Side-chain choices for a minibinder against an NAD(P)-binding domain

A binder at this site has to satisfy exposed backbone groups, cover hydrophobic side chains and accommodate nearby positive charges, all at once. The target is an NAD(P)-binding domain-containing protein from Actinomycetes. All structures and outcomes here come from computational prediction and evaluation of the interface, not from measurement.

Target sequence: MTTGLGARLARSLQDRAMVPVGLVRSAGQVPALKEAGVEPVVLDTHSAGLRSVVVSALTGASAVVLAAGTGTGPGSLGGATAAASPAALLSGAAERTGVRRFVLVSALLPGDAQRAALGDDLPAYLREKADAERVVRERDLDWTVLRPGTLEEAAPTGRILLRSGADPRPEGGIGRADLAATVTEALTAPRTVHRTLAVSAGPDDISRALADLRS

Starting binder sequence: MSVYKGFFRLIELLADPDVEYLGSDRYQDEKLDAWVYVFKFRRGDEILYVIVYPDDFTQIVKER

Folding the sequences together gives this model.
Amino acid sequence: MTTGLGARLARSLQDRAMVPVGLVRSAGQVPALKEAGVEPVVLDTHSAGLRSVVVSALTGASAVVLAAGTGTGPGSLGGATAAASPAALLSGAAERTGVRRFVLVSALLPGDAQRAALGDDLPAYLREKADAERVVRERDLDWTVLRPGTLEEAAPTGRILLRSGADPRPEGGIGRADLAATVTEALTAPRTVHRTLAVSAGPDDISRALADLRS
Amino acid sequence: MSVYKGFFRLIELLADPDVEYLGSDRYQDEKLDAWVYVFKFRRGDEILYVIVYPDDFTQIVKER
């Protein structure tokens, strides 16, 4: 857990005196979460009460950070459940509880035209990432979508390159520590609200890059 | 057999008209204690792989 993006985010949040609560589907993940200082909430993704538990966990929170995919690895909520995808579940619960700040960590995706051309040939993993972006953007939330480049193990630099626009693409990889710091800074950066941003390693101070986004 | 890493390579191969996507699998990488996705492609007689580490998670942020 000490090398993953989630663990690095937890450390970054704690440095800001925030309390990370990790939603996971396996009790086997609890020791790693506790070691990282993350308060665990174990979900039964087959339970009829799943939505109620998620709503309860969100009550009183200031934000949600979701990195969604097929969701079969450690620290994930799984892929599509019988009731909803992780993005639909979490963003719906955020609306219901009034937790407006929502950051989705997405990925590099094919552009809109390329996705249309691929149709059924688009790998399910990428389709689920694109669907998560769409679902989150449709909510009445203060959402941000971050599209990082390839995640790397690199010493933190405190610097990034942002790209904005309708279909931004990251220009290279990014260290997990720098991405975690970017997510943390974005939580309180008003110019990131309702923005899709590509993030890669680069020359710009993280805080300044986010503060200087054109409104 | 060639092995690539990351989403950028994945997108490039999907766009390549000479490359056929053959599907994906996932494996647990013991060294990283994380899942890894492996995407398989064919280019003529050559098999190509792209490896992706998703780093999926959910964290709720609360104040003290």

In the starting design, binder residues 57 to 62, in strand 4, pair with the target backbone between V19 to L23 on one side and S62 to A67 on the other. The binder's first helix and part of its sheet cover a second patch, around target L108, P123, Y125 and L126. Substitutions always refer to the binder, and each trial is built on and compared with the best design so far.

Trial 1 combines F8K in the helix with D55E in strand 4, and is predicted to be beneficial. F8 rests against target L108, which the lysine only grazes. E55 keeps the aspartate's salt bridge to target R176 and, being one carbon longer, also lies against that arginine and hydrogen bonds to the backbone of target L5. The extra reach may help, but either substitution could be responsible. Both are carried forward.

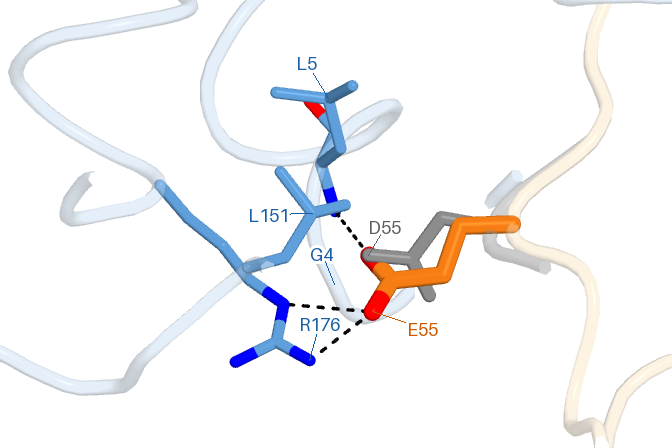
D55E is shown with the old side chain in gray, the new one in orange, and target G4, L5, L151 and R176 in blue. Here and below, any dashes link polar atoms that lie close in one sampled model; some don't hold up in repeat predictions, and the text doesn't count them.

Trial 2 makes Q59R and K62E in strand 4, and underperforms by a wide margin in silico. Beforehand, Q59 hydrogen bonds to the backbone of target G6, and K62 to that of target A57. The variant cannot be placed reliably on the target, so its contacts are unknown. A glutamate cannot donate a hydrogen bond to a carbonyl as lysine can, which is one possible cause.

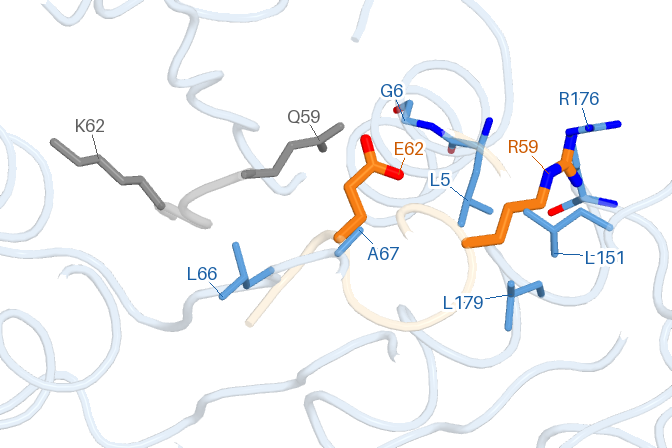
Q59R and K62E are laid onto the earlier design's pose, with target residues including L5, G6, A67 and R176.

Trial 3, Y37A in strand 3 with Q59L, is predicted to be neutral. Alanine gives up the tyrosine's contact with target Y125. Leucine loses the hydrogen bond to target G6, but keeps the contact with L9 and the pairing with V65, and reaches M1. Either both original side chains are dispensable or gains offset losses. Neither substitution is kept.

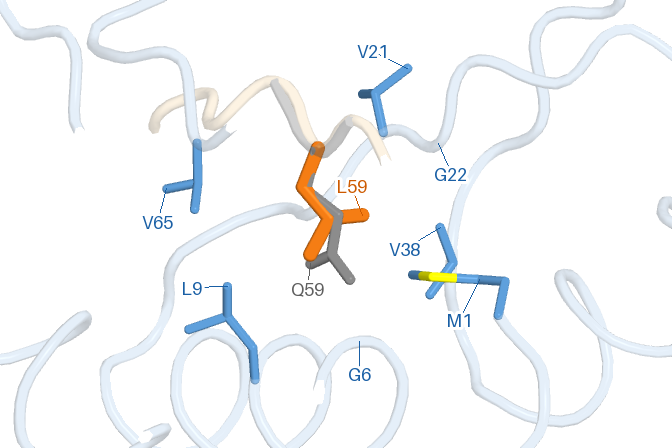
Q59L is shown among target residues including M1, G6, L9 and V65.

Trial 4 introduces F7Q in the helix and outperforms the best design so far in silico. The phenylalanine lies against target A107, Y125, L126 and K129. Glutamine settles against target L108 and Y125, hydrogen bonding to the backbone of the first and the side chain of the second. This largely hydrophobic patch therefore seems to reward an amide that satisfies its polar groups. F7Q is retained.

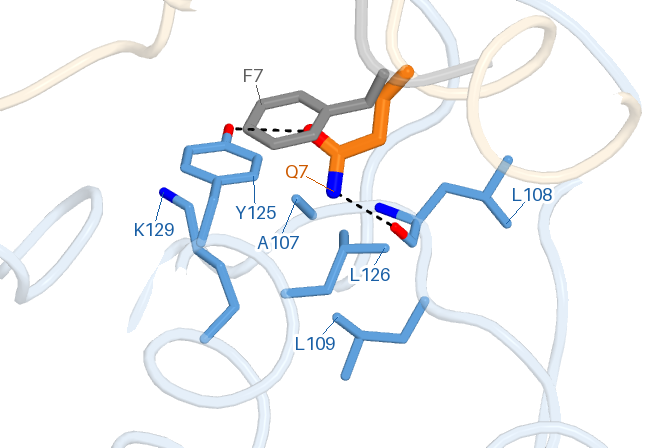
F7Q is shown with target A107, L108, L109, Y125, L126 and K129.

Trial 5 pairs Y37T with T58F in strand 4, and the prediction is strongly deleterious. T37 scarcely reaches target Y125. F58 adds contacts with target L66 and L77, but the backbone hydrogen bond to L23 disappears. Binder P54 and E55 also lose touch with target Y125 and L5, respectively, suggesting that the strand sits less well despite the added hydrophobic contact.

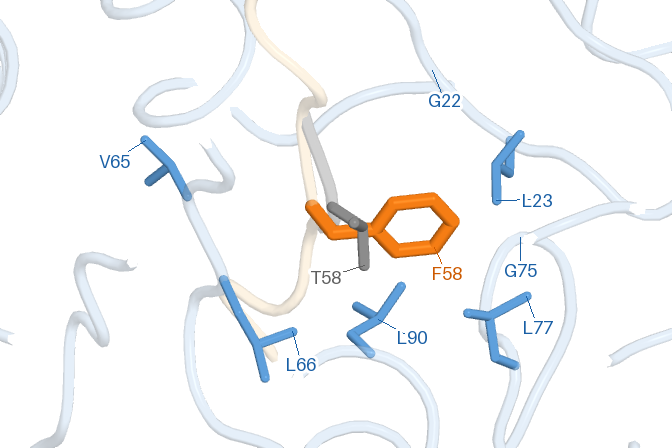
T58F is shown near target residues including L23, L66, L77 and L90.

Trial 6 brings P54S in strand 4 and E63H in the loop after it, with a beneficial predicted effect. Serine keeps the proline's contact with target Y125 and adds a hydrogen bond to K129. Where E63 simply touches target S62, histidine hydrogen bonds to it and leans on M18. Each offers a plausible gain, and both go forward without separate credit.

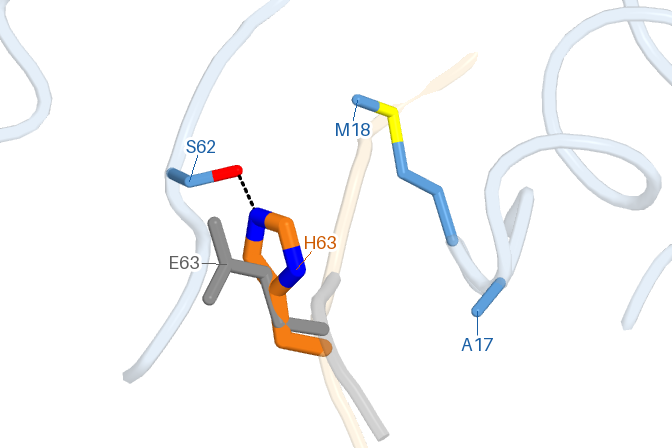
E63H is shown beside target A17, M18 and S62.

Trial 7, I60V in strand 4, comes out level in silico. Valine, smaller by a carbon, loses contact with target A57 while preserving those with L23 and L58 and the backbone pairing with V21. The pocket appears to tolerate a smaller branched residue, but I60 stays.

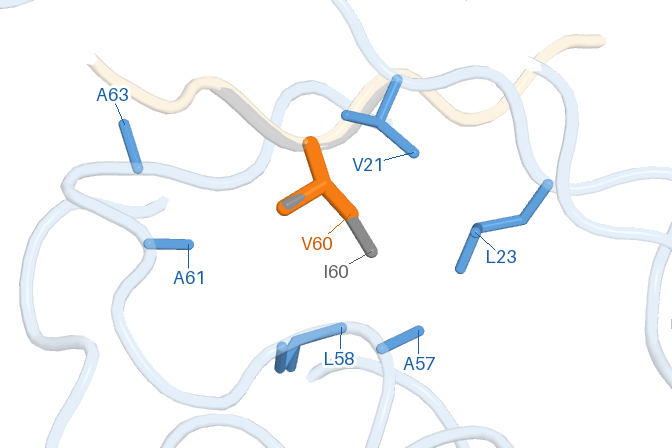
I60V is shown with target residues including V21, L23, A57 and L58.

Trial 8 joins L10R in the helix to I60L, and is predicted to be highly deleterious. R10 still lies on target Y125 and L126, but puts a charge against that nonpolar surface, and binder Q7 loses its hold on Y125. L60 keeps the isoleucine's contacts and adds side-chain packing with target V21 and V64. The cost of shielding arginine from water is a likely explanation, although crowding by leucine is not excluded.

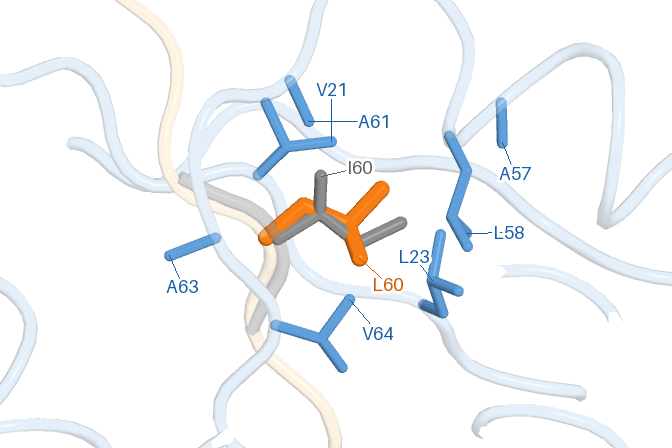
I60L is shown with target residues including V21, L23, L58 and V64.

Trial 9 makes Q7F and A15Q in the helix, and underperforms badly in silico. Restoring phenylalanine removes the hydrogen bonds from position 7 to target L108 and Y125. Q15 hydrogen bonds to target Q114, which alanine hardly reaches, while the backbone of binder I11 loses its own bond to that residue. The result agrees with trial 4, though A15Q may add to the penalty.

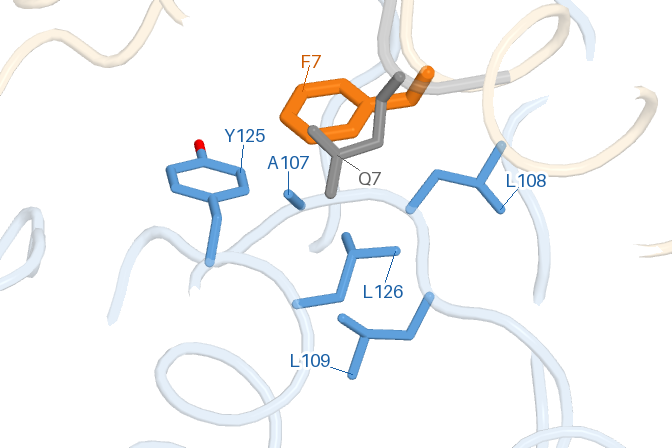
Q7F is shown with target A107, L108, L109, Y125 and L126.

Trial 10 tests S54E alone, which is predicted to be deleterious. The serine's hydrogen bond to target K129 becomes a salt bridge, and glutamate also bonds to the backbone of target G69. These contacts look favorable and do not explain the result. Perhaps stripping water from a carboxylate here costs more than the ion pair returns.

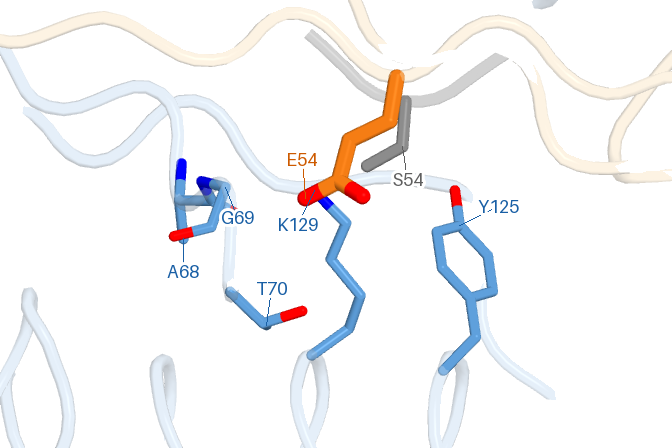
S54E is shown with target A68, G69, T70, Y125 and K129.

Trial 11 combines S54A with Q59R for a neutral prediction, and neither is kept. Alanine stays against target Y125 but cannot hydrogen bond to K129. Arginine preserves the glutamine's bonds to target G6 and V65 and extends to V38. Since R59 is tolerated in this setting, suspicion for trial 2 shifts toward K62E, although that substitution is not isolated.

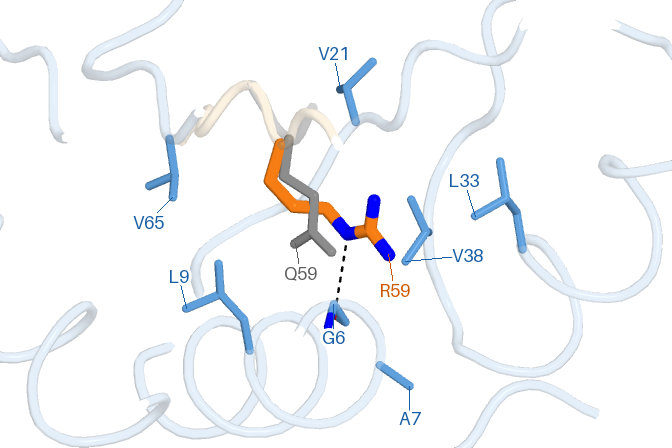
Q59R is shown among target residues including G6, L9, V38 and V65.

Trial 12 takes T58F by itself and makes no appreciable difference in silico, so T58 remains. The ring again gains target L66 and L77 while the backbone bond to L23 is lost, apparently an even trade. The loss in trial 5 may thus reflect Y37T, the combination or the earlier background. Simply removing the tyrosine is a poor explanation, given that Y37A is tolerated in trial 3.

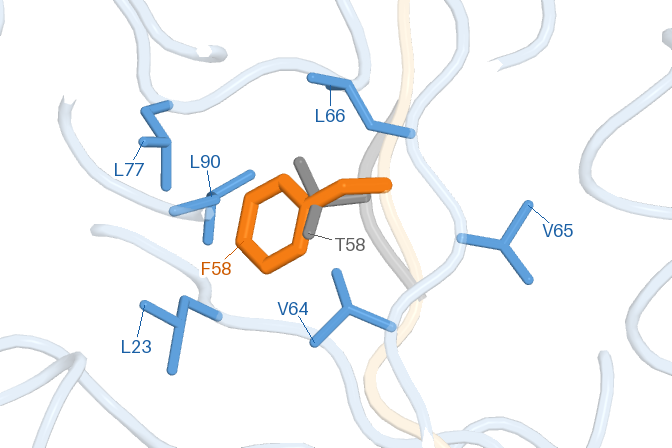
T58F is shown with target L23, V64, V65, L66, L77 and L90.

Trial 13, F39I in strand 3 with K62Q, underperforms in silico. Position 39 exchanges its contact with target Y125 for one with P123. Q62 maintains the strand pairing and the hydrogen bond to the target A57 backbone, but loses the one to T59. Either the missing aromatic ring or the missing positive charge near those carbonyls could account for the decline.

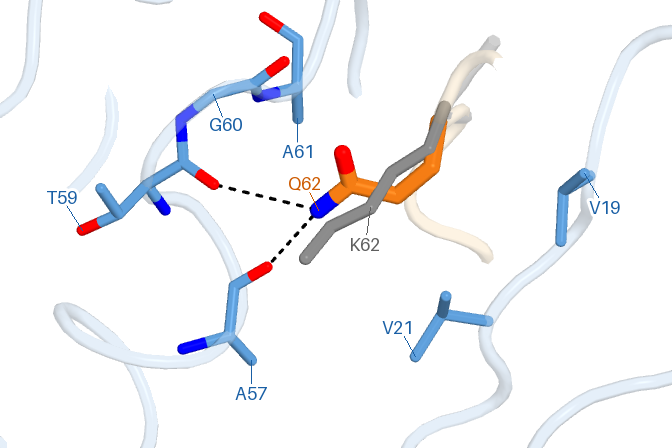
K62Q is shown with target V19, V21, A57, T59, G60 and A61.

Trial 14 reverses a charge with E55R, and the predicted effect is deleterious. Glutamate forms a salt bridge with target R176 and rests on L5 and L151. Arginine gives up these contacts and brings its own positive charge close to R176, so lost attraction and added repulsion probably both contribute.

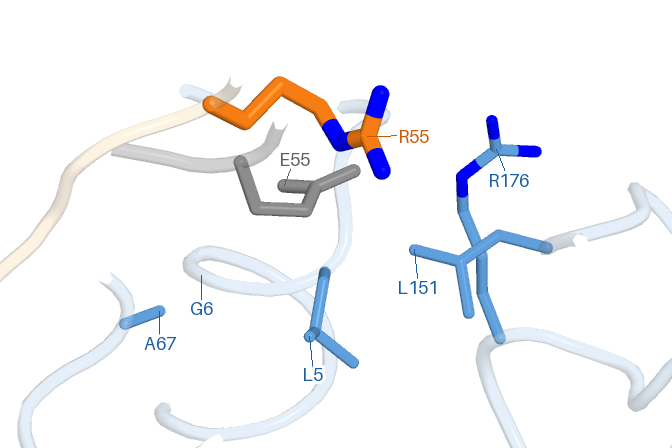
E55R is shown with target L5, G6, A67, L151 and R176.

Trial 15 combines L10I with F39I and underperforms the best design so far in silico. L10 sits against target Y125 and L126, whereas isoleucine, which branches closer to the backbone, only brushes them. I39 again moves from target Y125 to P123. Poorer coverage of Y125 is a reasonable inference, and F39I is shared with trial 13, but neither substitution is tested alone.

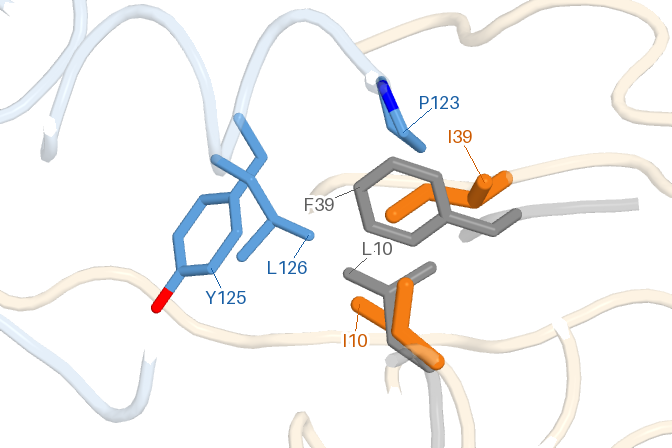
L10I and F39I are shown with target P123, Y125 and L126.

The best design overall is the one from trial 6. It carries F7Q, F8K, P54S, D55E and E63H, has a confidently predicted interface, and far outperforms the starting design in silico.

Final binder sequence: MSVYKGQKRLIELLADPDVEYLGSDRYQDEKLDAWVYVFKFRRGDEILYVIVYSEDFTQIVKHR

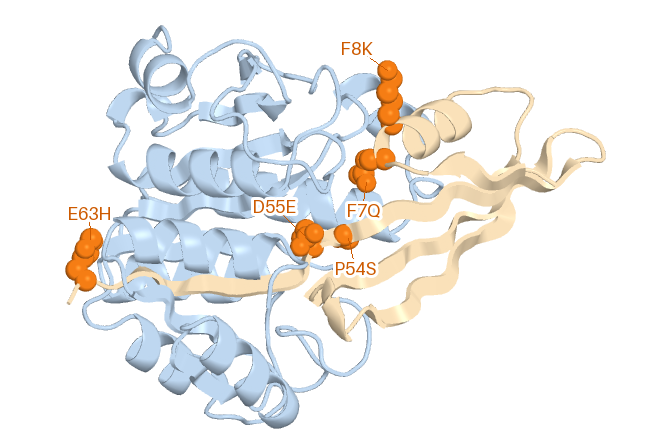
The final complex is shown with the target in pale blue, the binder in pale orange, and side chains that differ from the start as orange spheres.

For this target, the predictions favor a binder strand that pairs through residues 57 to 62, with hydrophobic side chains at F57, I60 and V61. They also favor an acid at position 55 facing target R176, and glutamine over phenylalanine at position 7. Evidence from paired substitutions, which is less certain, supports leucine at 10 and an aromatic ring at 39 against target Y125, lysine at 62 near backbone carbonyls, a small residue at 54, and histidine at 63.

There is room for phenylalanine at 58, valine at 60 and, in the pairs tried, leucine or arginine at 59, though without predicted gain. The main thing to avoid appears to be misplaced charge: arginine at 55, glutamate at 54, and probably arginine at 10 and glutamate at 62.